# Mutations at the interface of a minibinder and a bacterial VOC family protein

The target is a bacterial protein of the vicinal oxygen chelate (VOC) family, or possibly one domain of it. The binding site consists of strands rich in aromatic and aliphatic side chains, bordered by helices and loops that carry several acidic residues.

Target sequence: MKPGVTGIGGVFFKSDDPIKLTEWYKKHLNFKLDEQGYMNFSWRESDNPEMKGLTVWSPFPKDTEYFNPGGNSYMINYRVHELDKLLKQLREAGVEVDEKVEEYDYGKFAWIMDPEGNRVELWEPSDDANELFGAG

The binder has 70 residues, arranged as an N-terminal loop followed by two helices.

Starting sequence: SYYNPELGFKGIAAEVLYRRAKRAIRRVERRLADPDSGLSDDERRALEEYLERLRRFKAALRAAIEAMLQ

Structure prediction before any mutation:
Amino acid sequence: MKPGVTGIGGVFFKSDDPIKLTEWYKKHLNFKLDEQGYMNFSWRESDNPEMKGLTVWSPFPKDTEYFNPGGNSYMINYRVHELDKLLKQLREAGVEVDEKVEEYDYGKFAWIMDPEGNRVELWEPSDDANELFGAG
Amino acid sequence: SYYNPELGFKGIAAEVLYRRAKRAIRRVERRLADPDSGLSDDERRALEEYLERLRRFKAALRAAIEAMLQ
């Protein structure tokens, strides 16, 4: 399979009051928050149902620096396949790739800027992390 | 607090996975402890190896979360 996006890992946006806004979604849209208060969605790829995925929905405080240097009030995290190869392809294509790459036992993270100045987060879960998505 | 903006997605993902690892560990422990589980010797060995892997992964997640809070 070619390097690239395999799903949405996270939908993040700035909020005046993340707790109050999350409670609004719980009350009116029946969000089922986990034990830590996060809204996450478990899914499987339609043409590869053995592949488990997780999408985290989360408001952030208005003053968060996590979306910087992006100019917008949101940031999307995409789950990717073959992140190192993808980053190489993106650099060769002239895409702005942050020098920061963070690696943990549960996955690898990188950041890019799209042509409209949005910071985009990319992550590739480890095999151990993929095993636990959907374990609920 | 369920929310720490300094952690970002990497912290949220680690916390979600940590909790799921805890549940998976409990599930495997119960199966290994159940005298009526019907596990073959090979199946028991595979579960014990999986349990060890889960425990190491859970510890790594805890360490990553703690390091992010430094």
């Amino acid at each position: 399979m070619k390097p690239g996006v395999t799903g949405i890992g996270g939908v993040f946006f700035k909020s005046d009051d993340p707790i109050k806004l999350t409670e609004w979604y719980k009350k009116h849209l029946n969000f089922k928050l986990d034990e830590q208060g996060y809204m996450n969605f478990s899914w499987r790829e339609s043409d590869n149902p053995e592949m488990k995925g997780l999408t985290v929905w989360s408001p952030f405080p208005k003053d968060t620096e996590y979306f910087n240097p992006g100019g917008n009030s949101y940031m999307i995290n995409y789950r990717v396949h073959e992140l190192d190869k993808l980053l190489k392809q993106l650099r060769e294509a002239g895409v702005e790739v942050d020098e920061k790459v963070e690696e943990y036992d549960y996955g690898k993270f990188a950041w890019i800027m799209d042509p409209e100045g949005n910071r985009v987060e990319l992550w590739e879960p480890s095999d151990d992390a993929n095993e636990l998505f959907g374990a609920g | 607090s369920y929310y720490n903006p300094e952690l970002g997605f990497k912290g949220i993902a680690a916390e979600v996975l940590y909790r799921r690892a805890k549940r998976a560990i409990r599930r495997v422990e119960r199966r290994l402890a159940d005298p009526d589980s019907g596990l073959s010797d090979d199946e028991r060995r595979a579960l014990e190896e999986y349990l060890e892997r889960l425990r190491r992964f859970k510890a790594a997640l805890r360490a990553a979360i703690e390091a992010m809070l430094q």

All structures and binding outcomes described here are computed, and none has been measured. Each variant is compared with its parent, the best design up to that point, and its mutations are carried forward only where stated.

## Variant 1: A21M/R23Y

In binder helix 1, Ala21 grazes target Leu132, and Arg23 hydrogen-bonds to the backbone of target Gly136. With both replaced, the modelled interface deteriorates. Met21 rests against Leu132, but binder Leu17 loses target Ala129 and Leu132, and Tyr23 finds no steady partner. Either the lost hydrogen bond or crowding by methionine could be responsible.

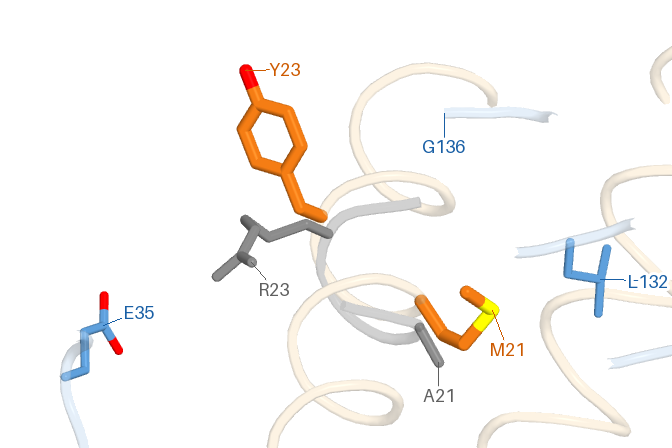
R23Y and A21M near target Glu35, Leu132 and Gly136, with old side chains in gray, new ones in orange and target residues in blue. Dashes in these pictures mark polar contacts in a single prediction; the text follows the consensus of the predictions, so the two can differ.

## Variant 2: Y2F/M68D

Tyr2, in the binder's loop, lies against target Gln36 and makes a backbone hydrogen bond to target Tyr38. Met68, in helix 2, contacts target Tyr104. The result is a predicted loss. Phe2 only brushes Gln36, while Asp68 stays against Tyr104, where a carboxylate is probably a poorer partner for the ring than methionine.

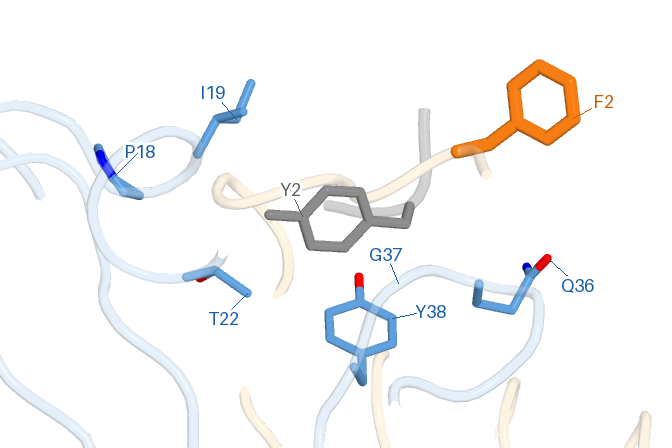
Y2F with target Gln36, Gly37 and Tyr38.

## Variant 3: Y2H/L61Y

Histidine replaces binder Tyr2 beside target Gln36 and Tyr38, and tyrosine replaces Leu61, which meets target Tyr106 from helix 2. This variant is expected to be a far weaker binder. It cannot be placed reliably on the target, so contacts offer no explanation, although a larger ring at position 61 might not fit.

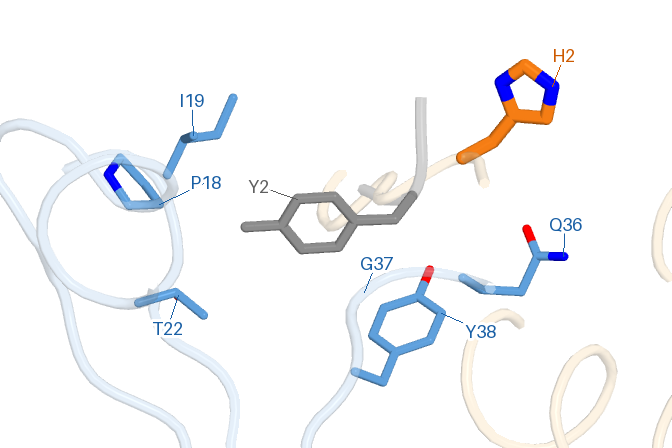
Y2H with target Pro18, Ile19, Gln36 and Tyr38.

## Variant 4: A14V/F57N

Ala14 in helix 1 sits against target Tyr106, while Phe57 in helix 2 spans target Asp105, Tyr106, Asp128, Ala129 and Leu132. A large predicted loss follows, with no dependable bound arrangement. Asparagine probably cannot cover the surface that the phenyl ring does, and branched valine may crowd Tyr106, but the effects are not separated.

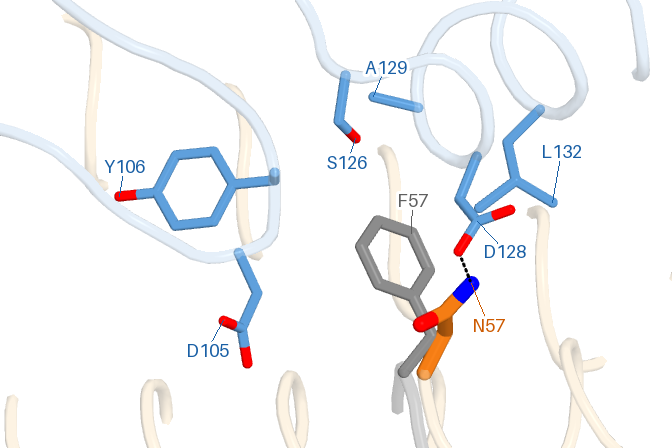
F57N with target Asp105, Tyr106, Asp128, Ala129 and Leu132.

## Variant 5: Y2H/R19K

Binder Tyr2, beside target Gln36 and Tyr38, now changes together with Arg19 of helix 1, which touches Gln36 and forms salt bridges with target Asp34 and Glu35. The prediction is essentially unchanged. Lys19 keeps the bridge to Glu35, and His2 skims Tyr38. Tolerance of histidine here points to L61Y as the likelier cause of the loss in variant 3.

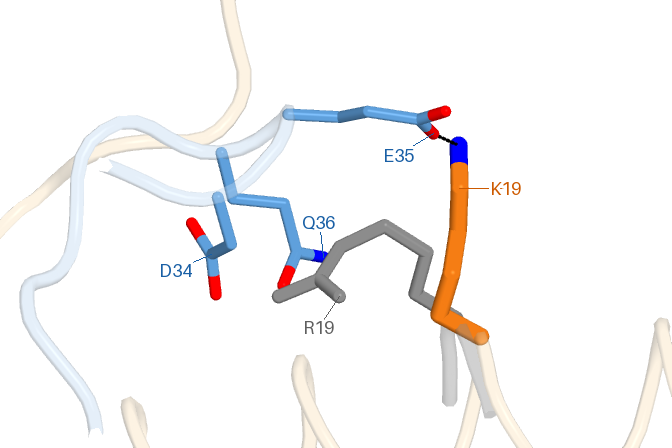
R19K with target Asp34, Glu35 and Gln36.

## Variant 6: I12S/R20W

Both positions are in helix 1. Ile12 contacts target Tyr38 and Val56, and Arg20 hydrogen-bonds to target Asn40, Ser42 and the Leu132 backbone. The variant comes out behind in the prediction. Ser12 keeps the same neighbours with less nonpolar surface, while Trp20 lies against target Lys52, Leu132 and Phe133 without arginine's hydrogen bonds. Both changes plausibly contribute.

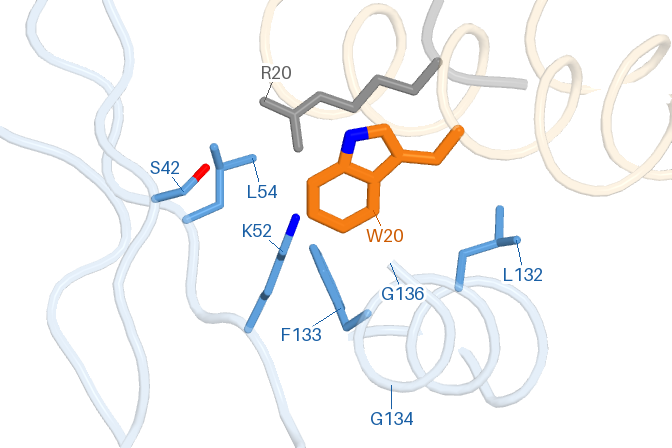
R20W with target Ser42, Lys52, Leu132 and Phe133.

## Variant 7: I12Y/A64K

Binder Ile12 rests on target Tyr38 and Val56, and Ala64 in helix 2 just reaches target Tyr104 and Tyr106. Enlarging both gives a predicted loss. Tyr12 adds hydrogen bonds to target Asp34 and Asn40, and Lys64 meets Tyr104, but binder Val16 loses target Leu54. The added contacts may not repay the cost of accommodating larger, more polar groups.

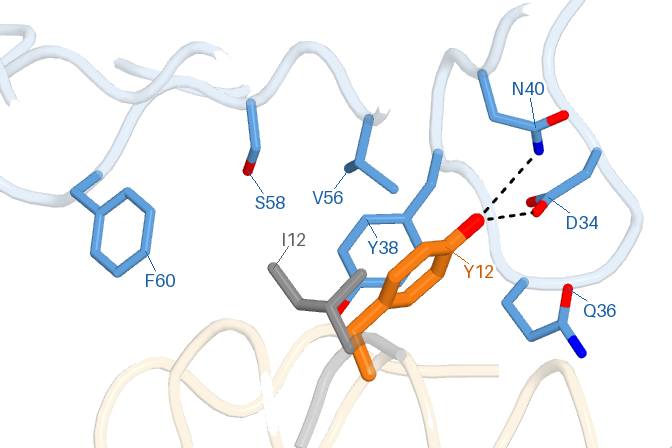
I12Y with target Asp34, Tyr38, Asn40 and Val56.

## Variant 8: G8S/A21S

Gly8, just before helix 1, has marginal contact with target Phe60 and Tyr66, as binder Ala21 does with target Leu132. The modelled interface improves, and this variant becomes the parent. Ser8 settles against Tyr66, while Ser21 remains peripheral. The new contact, or a less flexible loop, could explain the gain, though neither mutation is tested alone.

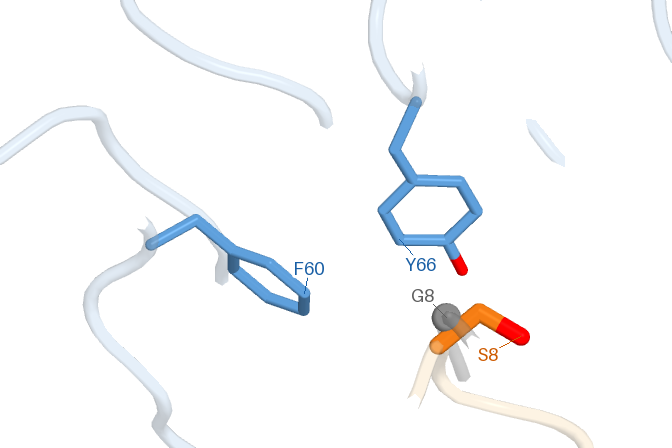
G8S with target Phe60 and Tyr66.

## Variant 9: Y2T/L7F

In the new parent's loop, Tyr2 shares a backbone hydrogen bond with target Gln36, and Leu7 lightly touches target Tyr38 and Phe60. The variant comes out level in the prediction. Thr2 retains little contact with Gln36, whereas Phe7 leans on Tyr38. These changes may offset each other, or both may matter little.

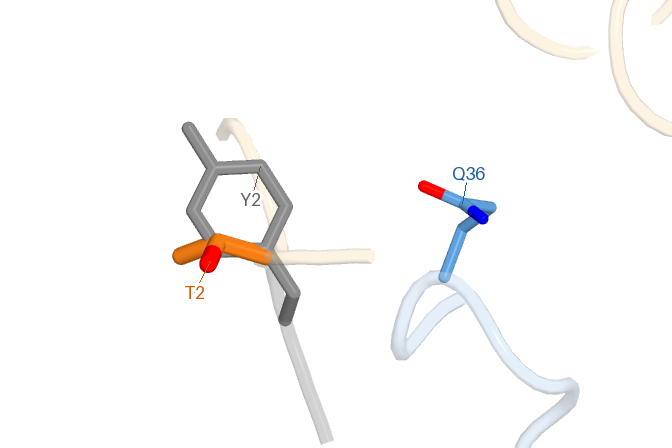
Y2T with target Gln36.

## Variant 10: V16L/S21A/Y50R

In helix 1, Val16 contacts target Leu54 and Ser21 grazes target Leu132. Tyr50 in helix 2 scarcely reaches target Glu131. The combination gives a predicted gain and is carried forward, restoring Ala21. Each new residue keeps its predecessor's partner. Binder Arg19 gains a salt bridge to target Glu35, while binder Arg20 and Arg53 lose links to target Ser42 and Asp128, respectively. Leucine may fill its space better, but the contacts give no clear explanation.

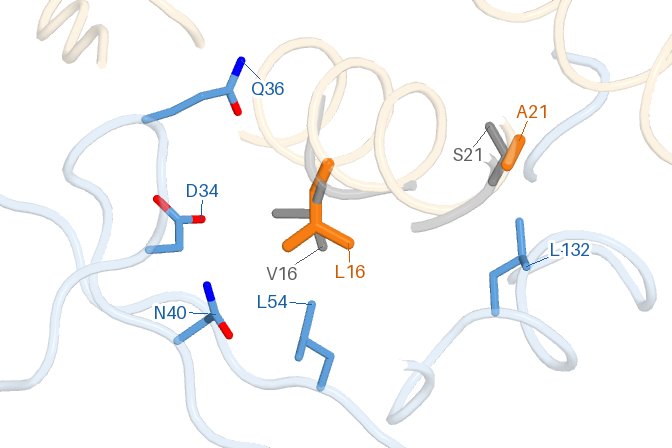
V16L and S21A with target Asn40, Leu54 and Leu132.

## Variant 11: S1A/Y2W/A14M

Binder Ser1 hydrogen-bonds to the backbone of target Glu35, Tyr2 sits loosely by target Glu35 and Gln36, and Ala14 abuts target Tyr106. The modelled interface deteriorates sharply. Ala1 and Trp2 make little contact. Met14 still meets Tyr106, but binder Lys10 loses its hydrogen bonds to target Tyr104 and Tyr106, and binder Met68 leaves Tyr104. Extra bulk at position 14 may disturb this region, consistent with variant 4.

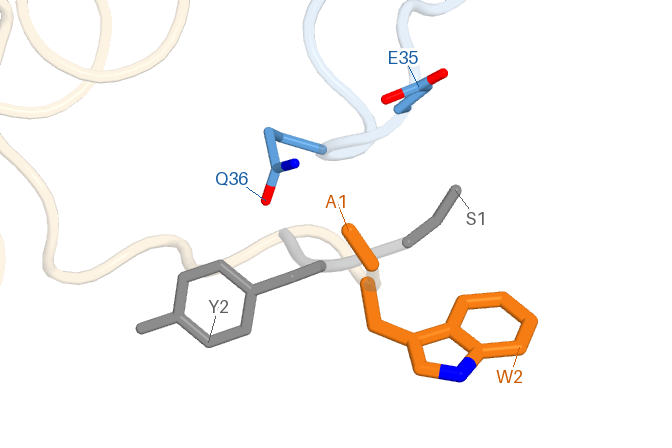
S1A and Y2W with target Glu35 and Gln36.

## Variant 12: S8R/F9R/A24L

Binder Ser8 touches target Tyr66. Phe9, at the start of helix 1, nestles among target Gly9, Phe12, Val56, Asn77, Phe109 and Trp123, and Ala24, farther along, brushes target Leu132. The variant falls far behind in the prediction, and its placement is too uncertain to assign contacts. Adjacent long, charged side chains may be hard to fit around this mostly nonpolar pocket.

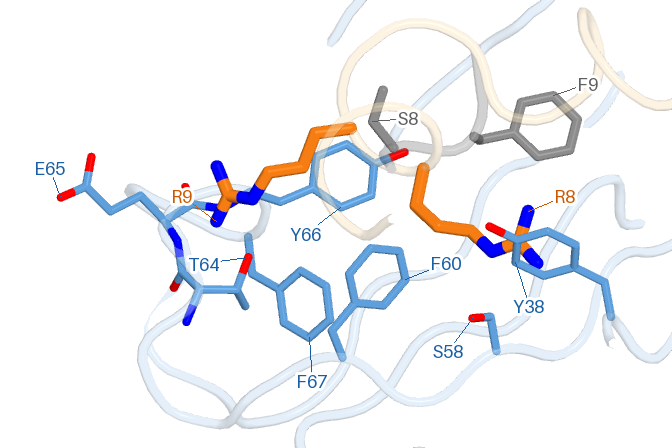
F9R and S8R laid onto the parent's pose, with target Tyr38, Phe60 and Tyr66.

## Variant 13: Y3F/A13P

Tyr3 in the binder's loop contacts target Pro18, Ile19, Gly37 and Tyr38 and hydrogen-bonds to the target backbone at Gln36 and Pro59. Ala13 in helix 1 lightly touches target Tyr106 and Trp123. The predicted loss is large. Phe3 lacks those hydrogen bonds, Pro13 presses against Tyr106 and Trp123, and binder Phe9 exchanges some of its partners. Proline, which has no amide hydrogen, may distort the helix at this internal position.

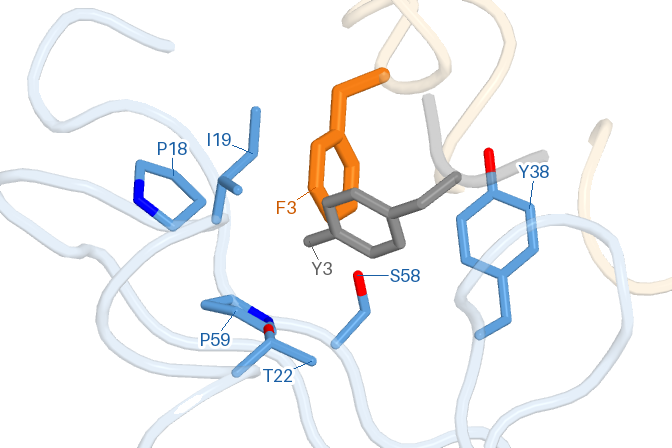
Y3F with target Pro18, Ile19, Tyr38 and Pro59, the parent laid onto the variant's pose.

## Variant 14: Y2F/Y3F

Both tyrosines of the binder's loop lose their hydroxyls: Tyr2, loosely beside target Glu35 and Gln36, and Tyr3, whose partners include target Ile19, Tyr38 and Pro59. No appreciable change is predicted. Phe2 stays marginal, and Phe3 gives up the Pro59 hydrogen bond while keeping most other contacts. The hydroxyl thus appears dispensable, which implicates A13P in variant 13.

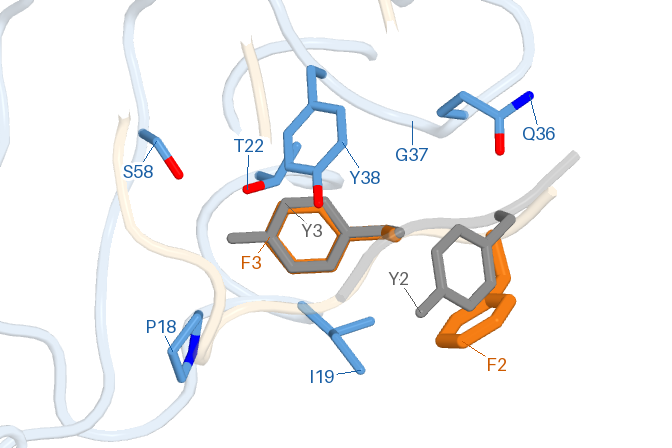
Y3F and Y2F with target Ile19, Gln36, Gly37 and Tyr38.

## Variant 15: Y3L/F9D

Leucine replaces binder Tyr3 against target Pro18, Ile19, Gly37 and Tyr38, and aspartate replaces Phe9 in the pocket lined by target Phe12, Phe109 and Trp123. The variant is expected to bind about as well as its parent. Leu3 preserves the packing. Asp9 contacts target Phe12 and Met75, close to the like charge of target Glu121, while binder Tyr2 gains contacts that may compensate. An aromatic ring at position 9 seems not to be essential.

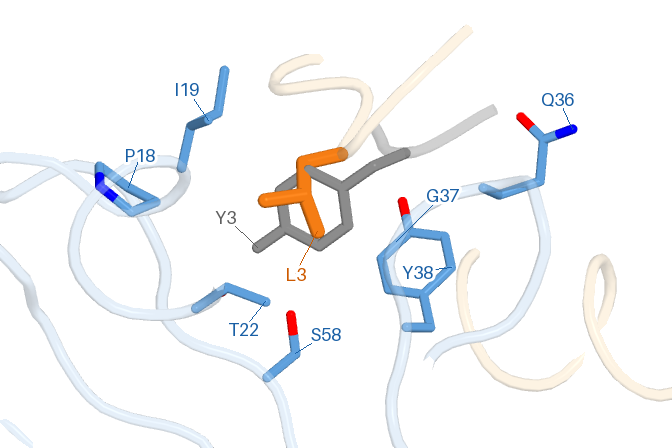
Y3L with target Pro18, Ile19, Gly37 and Tyr38.

## Variant 16: S1N/S8V/L17M

Binder Ser1 bonds to the backbone of target Glu35, Ser8 touches target Tyr66, and Leu17 in helix 1 lies among target Tyr106, Ala129, Leu132 and Phe133. A much weaker binder is predicted, in a shifted pose. Asn1 has no lasting contact, Val8 moves to target Tyr38, and Met17 reaches only target Tyr106 and Ser126. Losing leucine's compact nonpolar fit is a plausible cause, although the loop mutations may share responsibility.

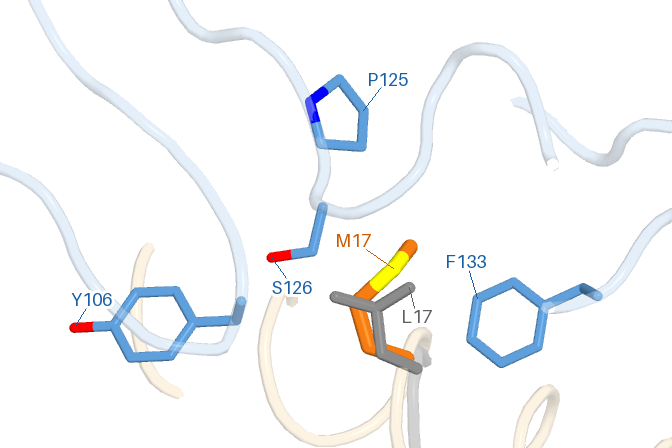
L17M with target Tyr106, Ser126 and Phe133, the parent laid onto the variant's pose.

## Variant 17: F9P/R19G

Binder Phe9 occupies the pocket around target Phe12 and Trp123, and Arg19 forms salt bridges with target Asp34 and Glu35. The variant comes out ahead in the prediction and becomes the parent. Pro9 sits against target Phe12, Phe60, Tyr66 and Met75, while Gly19 makes almost no contact. Binder Glu6, Lys10 and Ile12 gain contacts with target Tyr66, Trp111 and Phe60, respectively. Proline suits the start of a helix and may let this segment seat better, but its effect is not isolated.

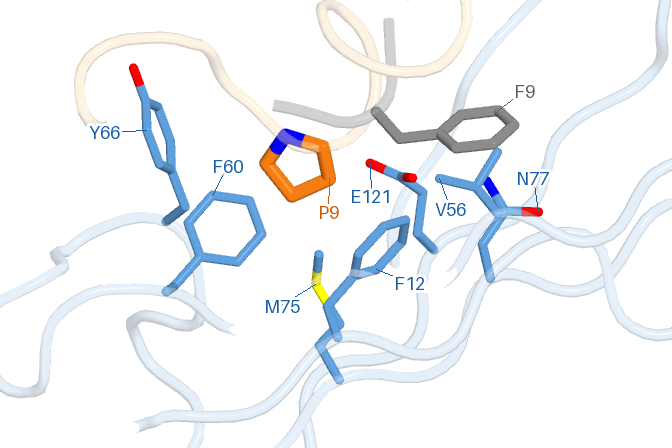
F9P with target Phe12, Phe60, Tyr66 and Met75.

## Variant 18: K10E/A21Y

In helix 1, Lys10 forms a salt bridge with target Glu102 and runs alongside target Tyr104, Phe109 and Trp111, while Ala21 grazes target Leu132. The modelled interface deteriorates greatly. Glu10 lies near target Glu102 and Glu121, so repulsion probably replaces attraction. Tyr21 contacts Leu132 and bonds to the backbone of target Asp128, but binder Phe57 loses Leu132, suggesting crowding as well.

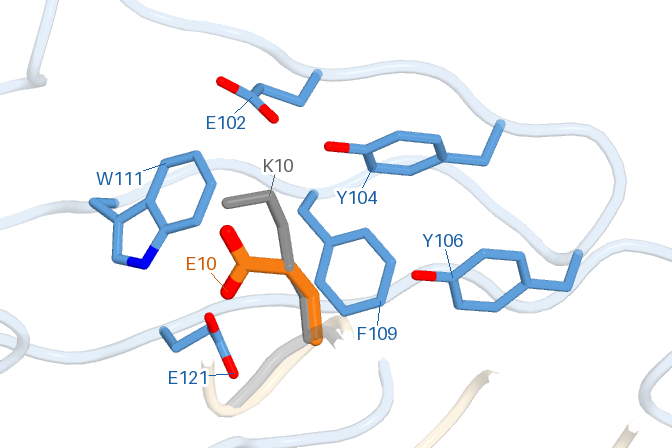
K10E with target Glu102, Phe109, Trp111 and Glu121.

## The best design and what the target favors

Variant 17 is the best design overall. It carries G8S/F9P/V16L/R19G/Y50R relative to the starting design and is expected to be a far stronger binder.

Final sequence: SYYNPELSPKGIAAELLYGRAKRAIRRVERRLADPDSGLSDDERRALEERLERLRRFKAALRAAIEAMLQ

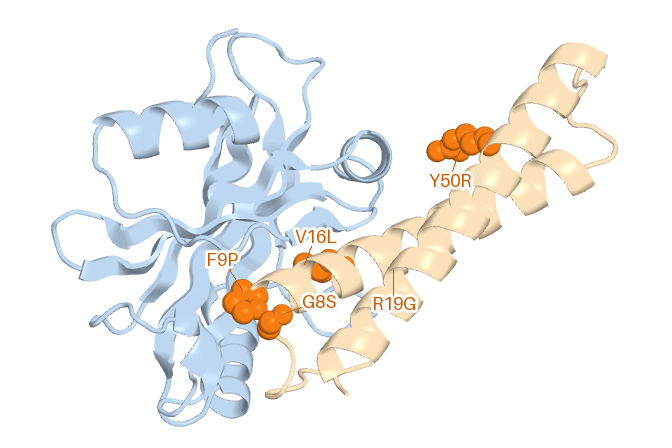
The final complex, with the target in pale blue, the binder in pale orange and side chains that differ from the start as orange spheres.

The predictions favor a binder whose first helix carries most of the interface, although the mutations were always combined and preferences at single positions remain inferences. Aliphatic side chains suit positions 12, 16 and 17: Ile12 and Leu16 cover target Tyr38 and Val56, and Leu17 meets target Tyr106, Trp123 and Phe133. From helix 2, nonpolar Phe57, Leu61 and Met68 enclose target Tyr106. Positive charge is favored at position 10, facing target Glu102, and arginine at position 20, where it bonds to target Asn40, Ser42 and the backbone near Leu132. At the entrance to helix 1, the favored combination is Ser8 and Pro9 against target Tyr66.

Binder positions 2 and 19 accept varied residues, and position 3 tolerates phenylalanine or leucine. The predictions argue against an acid at position 10, proline at 13, bulk at 14, 21 or 61, and polar replacements at 12, 57 or 68.